Side-chain substitutions in a minibinder against an HPF/RaiA family protein

The binder covers an arginine-rich surface on an HPF/RaiA family ribosome-associated protein from Betaproteobacteria. This surface is mostly helical, with nonpolar side chains exposed among the positive charges.

Target sequence: MQIIFESRDSAATSMREMAIERVRFVLRRMADLVPRAKVQFSDVNGPRGGVDKRCQVELTTPSAGTVVIASLAQDWRTALDRSLTRASRVLMRTVERHQKTKRGARLSRLPEPGGANEQS

Starting binder, 66 residues: SLEEMYNLIMDGLPARGKEARRLGEEALQKLKDEASEFSEDDFEFLANLFQTFIEDGDEELDDFAQ

This is the structural model for those sequences.
């Protein structure tokens, strides 16, 4: 999994290593699904805004296309965490939706005997 | 532990509506019960994840309730 970090704000540049570590940790179970992840930090408000840190997470996936999620928060870590979570949820919902589409086919398909054995 | 909390979240990623909210609330309560085991950074991290589940679950219920 390739991780790309961008920041439009010099203060957020110090978050680079933390952000890369956080992305790697959250997506480690999904690494096969996400060959490329991009994190972009920006500050959308000036001194007047309370919630002014923006994090955009872009996940490139062969199976679910490109997932893009952005979140605002008072600090960079929170904005990142929210965007990573939502992006991960969108990805897994897309995967589940494909499996859900096959539920009708499951009723018409003869399942392998192993499915019945799970009860034991 | 951080691994246990992470696995709980990852297994719950596809959850929707009431289930997502319930999972987030249960996990957040467990995090609070074990707060002393986590660094401030790890605690904030996990809290943000669980809170996101709660908020997304509530939004999904509001969109559908109409």
């Amino acid at each position: 999994m390739q991780i790309i970090f961008e920041s439009r704000d010099s203060a957020a540049t110090s978050m680079r290593e933390m952000a890369i570590e956080r992305v790697r940790f959250v997506l480690r179970r999904m690494a096969d699904l996400v060959p490329r992840a991009k994190v972009q930090f920006s500050d959308v408000n000036g001194p007047r805004g309370g919630v002014d840190k923006r994090c955009q997470v872009e996940l490139t996936t062969p199976s679910a296309g490109t997932v893009v999620i952005a979140s605002l928060a008072q600090d960079w870590r929170t904005a990142l965490d929210r965007s990573l979570t939502r992006a991960s949820r969108v990805l897994m919902r897309t995967v589940e939706r494909h499996q859900k589409t096959k539920r009708g086919a499951r009723l018409s398909r003869l399942p392998e005997p192993g499915g019945a054995n799970e009860q034991s | 532990s951080l691994e246990e909390m992470y696995n709980l979240i990852m297994d719950g990623l596809p959850a929707r509506g009431k289930e997502a909210r319930r999972l987030g609330e249960e996990a957040l309560q467990k995090l609070k019960d074990e707060a002393s085991e986590f660094s401030e950074d790890d605690f904030e991290f996990l809290a943000n994840l669980f809170q996101t589940f709660i908020e997304d679950g509530d939004e999904e219920l509001d969109d559908f309730a109409q």

The binder meets the target through helix 1, the following loop and helix 3. All structures and binding effects described here come from computation, not measurement. Each trial is compared with the reference, the best design up to that point, and every substitution is in the binder.

1. What does Y6Q+L13H do in helix 1? Result: The modelled interaction gets weaker. Binder Tyr6 lies against target Phe25, Val26, Arg28 and Arg29 and hydrogen-bonds to the backbone there. Glutamine keeps only the Phe25 packing, while bonding to Arg28. Binder His13 lacks leucine's contacts with target Met30 and Ser88. Reduced packing at either position could be responsible.

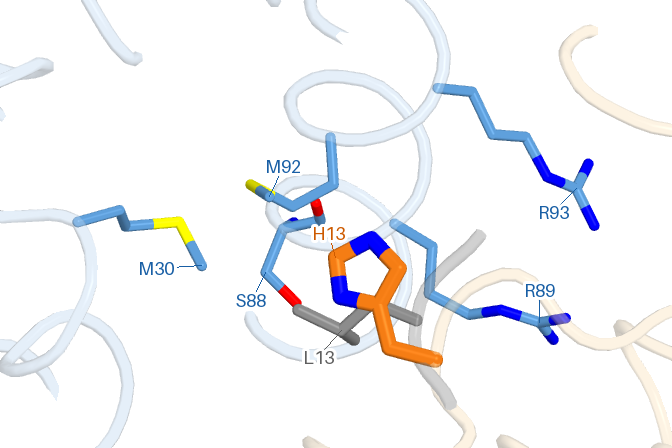
L13H, with the old side chain gray, the new one orange, and target Met30, Ser88, Arg89, Met92 and Arg93 blue. These views use one predicted model apiece and draw its polar contacts as dashes; the discussion ignores those that don't recur across predictions.

2. How does F45D+F53N fare in helix 3? Result: The modelled interaction becomes far weaker. In the reference, Phe45 rests against target Arg22, Phe25, Val26 and Asp81, and binder Phe53 against target Thr85 and Arg89. The variant cannot be placed reliably, perhaps because small polar groups cannot cover the surface these rings do.

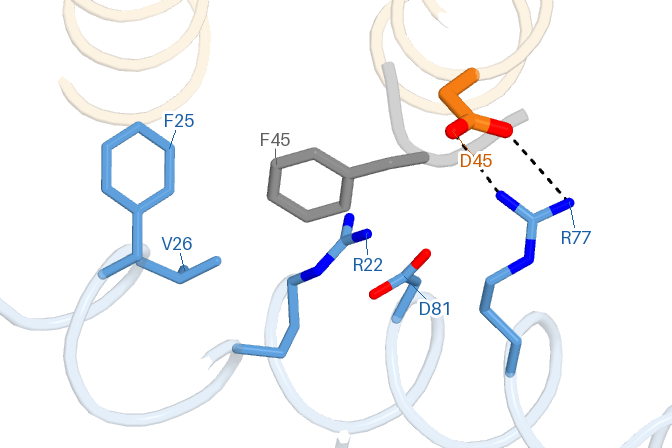
F45D beside target Arg22, Phe25, Val26, Arg77 and Asp81.

3. What follows from L49A in helix 3? Result: The modelled interaction is about unchanged. Binder Leu49 touches target Asp81, whereas alanine only grazes target Thr85. Leucine's bulk seems dispensable, though a new salt bridge from binder Asp42 to target Arg22 may compensate.

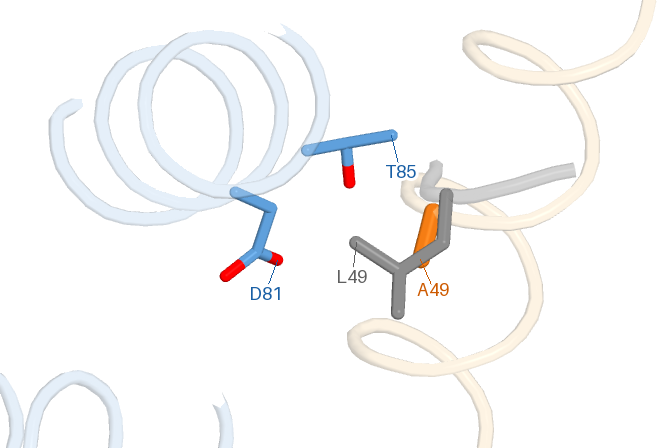
L49A beside target Asp81 and Thr85.

4. What happens with P14R+F45I? Result: The modelled interaction weakens greatly. Binder Pro14, in the loop, originally touches target Glu96, but no dependable pose emerges for the variant. Arginine adds positive charge near a positive surface, and isoleucine lacks the flat ring of binder Phe45; either might hurt.

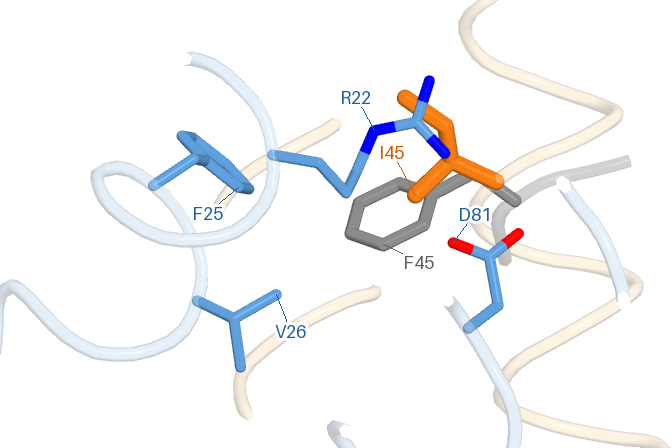
F45I laid onto the reference pose, with target Arg22, Phe25, Val26 and Asp81.

5. What does L2M do at the start of helix 1? Result: The modelled interaction gets stronger, and this variant becomes the reference. Both side chains lie against target Phe25. Flexible methionine may fit the ring better, though the contacts show no clear cause, and binder Asp11 loses its salt bridge to target Arg29.

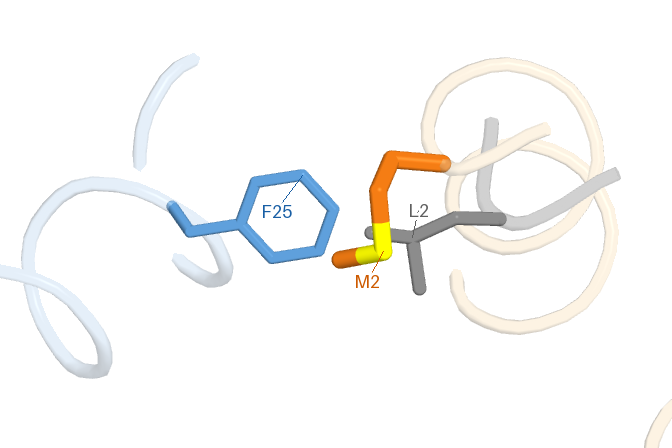
L2M beside target Phe25.

6. How does E55L+E60K affect helix 3's contribution? Result: A weaker modelled interaction follows. Binder position 55 only brushes target Arg82 before and after. Binder Glu60 forms salt bridges with target Arg89 and Arg93, whereas lysine finds no lasting partner. The charge reversal is a plausible cause, but it is not tested alone.

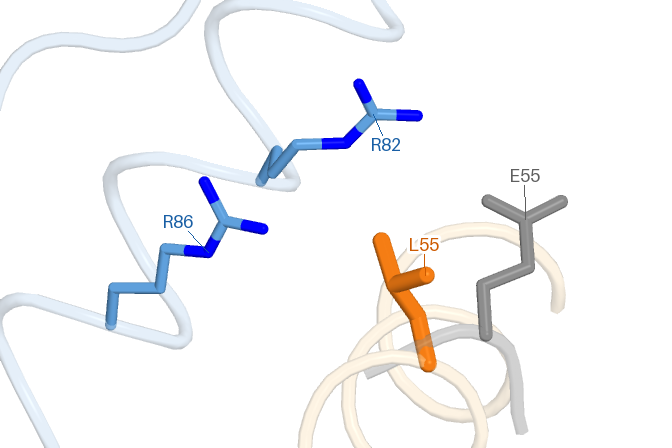
E55L beside target Arg82 and Arg86.

7. What comes of M2V+F45D? Result: The modelled interaction is much weaker. Binder Val2 scarcely reaches target Phe25, and the binder shifts. Its Asp45 forms salt bridges with target Arg22 and Arg77, which apparently cannot make up for the packing lost at the substituted positions.

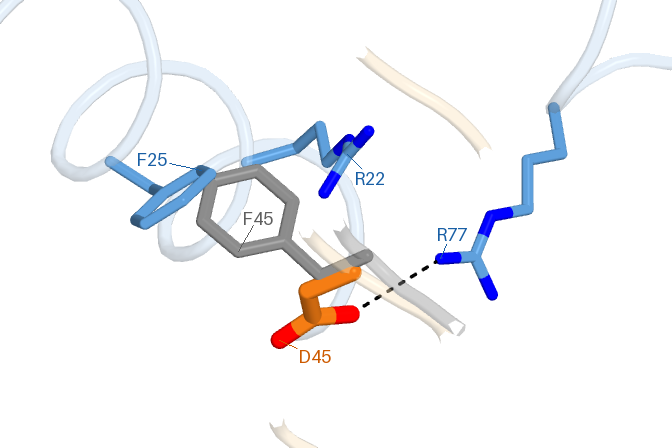
F45D with target Arg22, Phe25 and Arg77, the old binder laid onto the new pose.

8. What is the effect of Y6V+N48V? Result: The modelled interaction weakens sharply. Binder Val6 retains only target Phe25, losing tyrosine's backbone hydrogen bonds. In helix 3, binder Val48 still touches target Thr78 and Asp81 but cannot hydrogen-bond to them as asparagine does. Both losses may contribute.

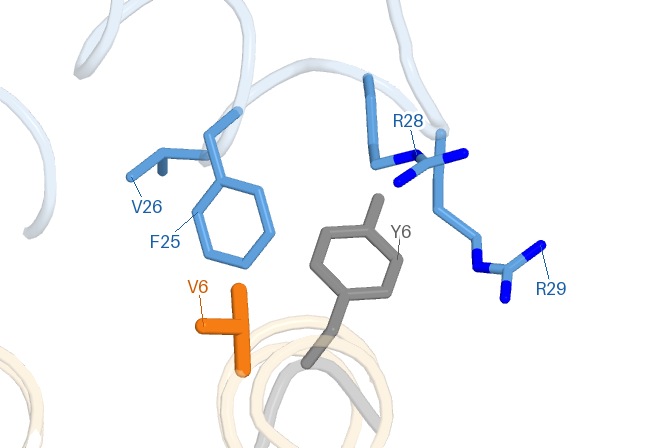
Y6V beside target Phe25, Val26, Arg28 and Arg29.

9. How does F45E+G57I compare? Result: It gives a far weaker modelled interaction. Binder Glu45 merely skims target Arg22, giving up the ring's broad contact. Further along helix 3, binder position 57 hardly reaches target Arg89 with either residue. The missing ring is the likelier cause, although the substitutions are not separated.

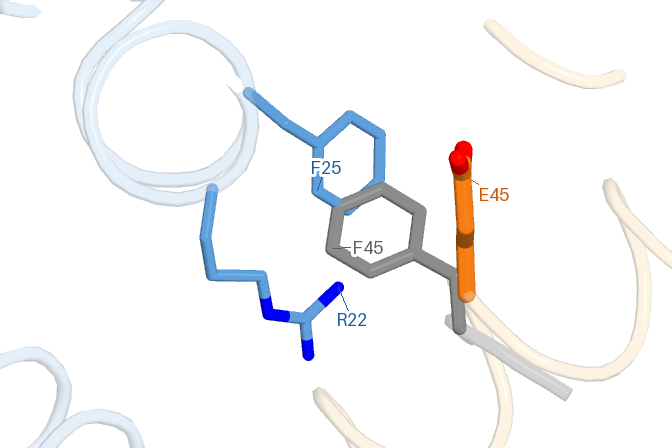
F45E with target Arg22 and Phe25, the old binder laid onto the new pose.

10. What does M10W+T52Y do in helices 1 and 3? Result: The modelled interaction gets weaker. Binder Trp10 keeps target Arg29 and adds Met30, while binder Tyr52 trades target Arg86 for Thr78 and Arg82. The binder moves and its Tyr6 loses contacts, suggesting that the added bulk disturbs the fit elsewhere.

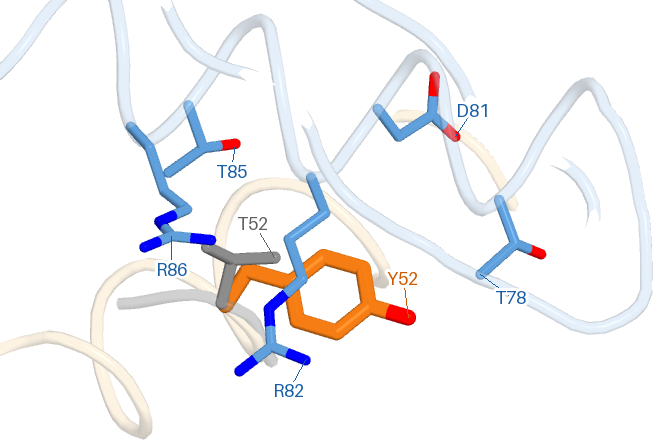
T52Y beside target Thr78, Asp81, Arg82, Thr85 and Arg86.

11. What follows from P14T+A20Q in the loop and helix 2? Result: The modelled interaction becomes much weaker. Binder Thr14 keeps proline's contact with target Met92 and adds Arg93, while binder position 20 stays marginal. The pose changes, drawing binder Tyr6 off target Arg28 and Arg29. Proline's rigidity may help shape the loop, but Gln20 could also matter.

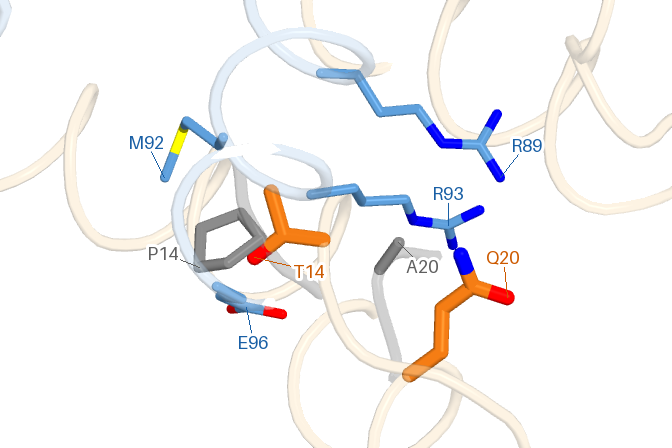
P14T+A20Q beside target Arg89, Met92, Arg93 and Glu96.

12. What happens with E3K+L49I? Result: The modelled interaction grows stronger, and both substitutions join L2M in the reference. In helix 1, binder Lys3 gives up glutamate's salt bridge to target Arg28. Binder Ile49 only grazes target Val26 and Thr85, whereas leucine rests on Thr85. These contacts do not explain the gain.

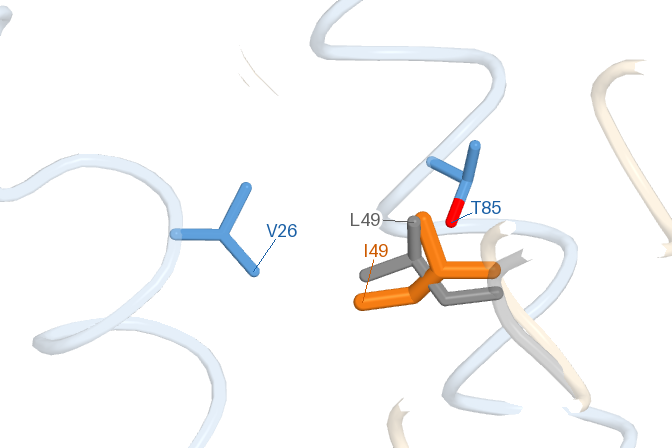
L49I beside target Val26 and Thr85.

13. What does D63E do late in helix 3? Result: The modelled interaction stays about the same. Neither side chain contacts the target consistently, and the charge is conserved. Some bonds to target Arg89 disappear elsewhere without evident cost.

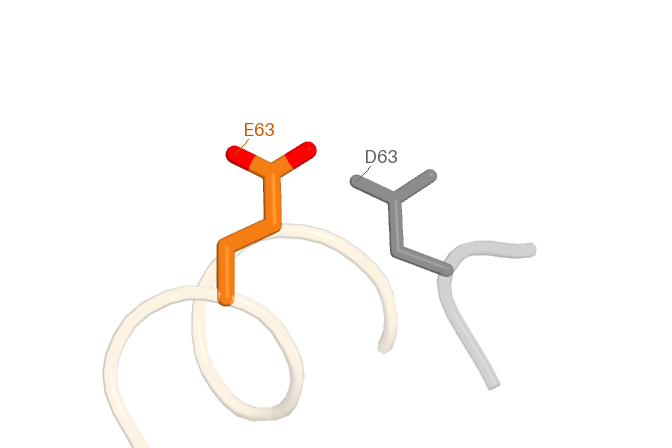
D63E, with the old binder laid onto the new pose and no target residue close enough to draw.

14. How does L13Y fare? Result: This substitution weakens the modelled interaction. Binder Tyr13 keeps leucine's packing against target Ser88, Arg89 and Met92 and adds Met30. However, target Arg89 loses its hydrogen bonds to the binder backbone at positions 12 and 13 and its salt bridge with binder Asp56. The ring may be too bulky here.

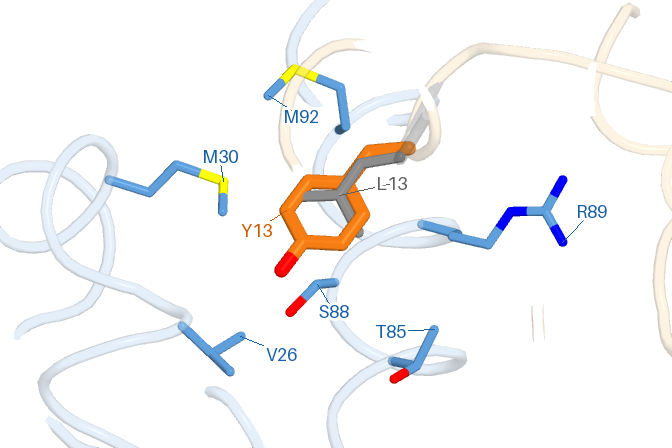
L13Y beside target Val26, Met30, Thr85, Ser88, Arg89 and Met92.

15. What comes of L13E+R16W? Result: The modelled interaction is far weaker. Binder Glu13 leaves leucine's site and sits near target Glu96, a like charge. In the loop, binder Trp16 removes arginine's like-charge approach to target Arg93 and Arg97 and lies against Arg89 and Arg93. Any benefit seems outweighed as the binder shifts and its Tyr6 loses backbone hydrogen bonds.

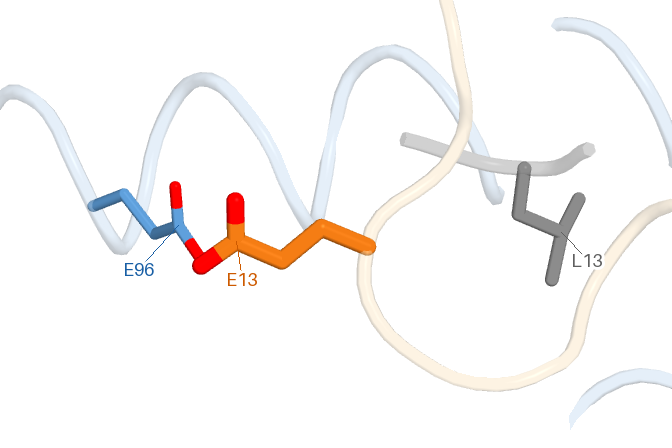
L13E with target Glu96, the old binder laid onto the new pose.

16. What is the effect of D58Q+F64A in helix 3? Result: A stronger modelled interaction makes this variant the reference. Neither position has a lasting target contact before or after, so the contacts leave the gain unexplained.

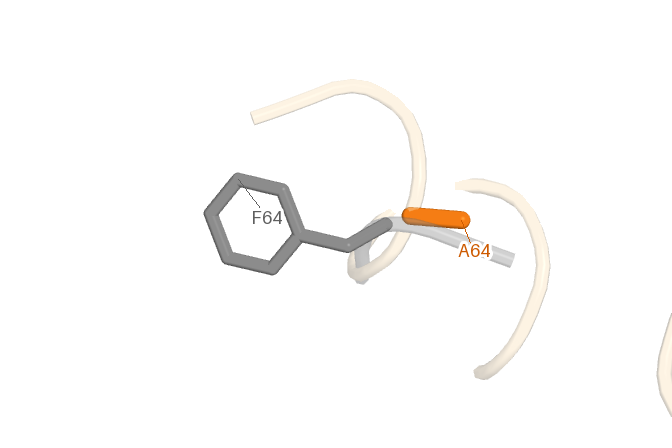
F64A, with no target residue close enough to draw.

17. What does A15L do in the loop? Result: The modelled interaction holds roughly level. Binder position 15 hydrogen-bonds to target Arg89 through its backbone in both designs, which probably explains why the larger side chain matters little.

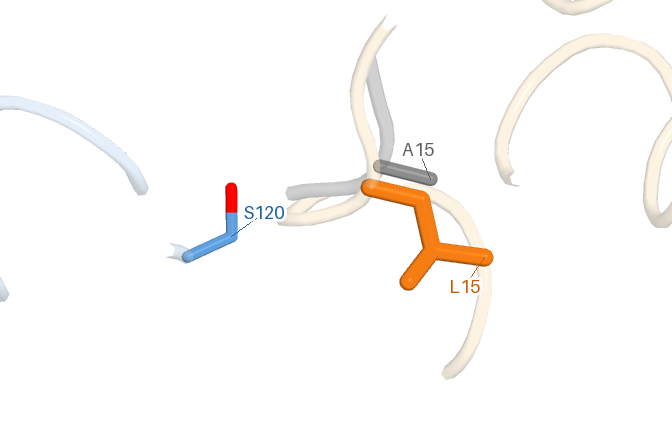
A15L beside target Ser120.

18. How does L13F compare? Result: The modelled interaction gets much weaker. Like leucine, binder Phe13 meets target Ser88, Arg89 and Met92, and it adds a backbone hydrogen bond to Arg89. Yet binder Tyr6 loses its packing and hydrogen bond with target Arg29. As with tyrosine, a ring at position 13 appears to disrupt other contacts.

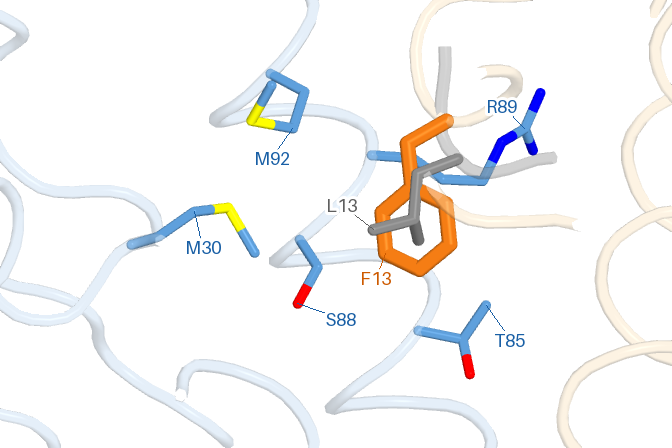
L13F beside target Met30, Thr85, Ser88, Arg89 and Met92.

The best design overall is that of trial 16, carrying L2M+E3K+L49I+D58Q+F64A. Its modelled interaction is far stronger than the starting binder's.

Final sequence: SMKEMYNLIMDGLPARGKEARRLGEEALQKLKDEASEFSEDDFEFLANIFQTFIEDGQEELDDAAQ

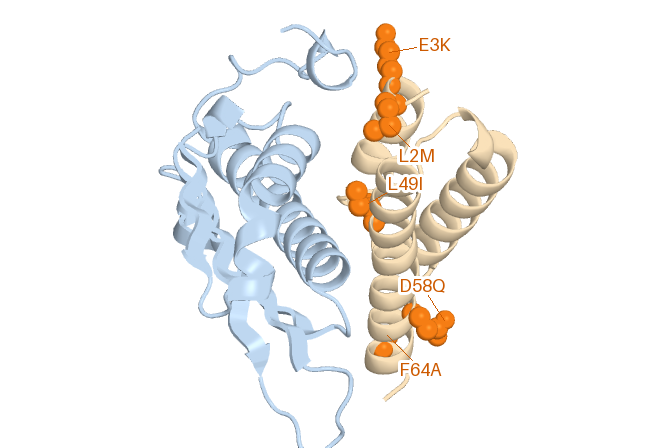
The final complex, with the target pale blue, the binder pale orange and side chains that differ from the start as orange spheres.

The predictions favor a binder that covers target Phe25 and Val26 with aromatic rings: its Phe45 for packing, and its Tyr6 for packing and hydrogen bonds to the target backbone. They prefer methionine at binder position 2, against target Phe25, and leucine at position 13, against target Ser88, Arg89 and Met92. The best design also keeps Asn48 hydrogen-bonded to target Asp81, and its acidic Asp56 and Glu60 paired with the cluster of target Arg86, Arg89 and Arg93. Not every salt bridge appears necessary, since those from binder positions 3 and 11 are lost in improved variants.

The predictions disfavor aromatic rings at binder position 13. On the less certain evidence of paired substitutions, they also disfavor replacing binder Tyr6, Pro14, Phe45, Asn48 or Phe53, enlarging positions 10 and 52 together, and placing negative charge at 13 or positive charge at 60.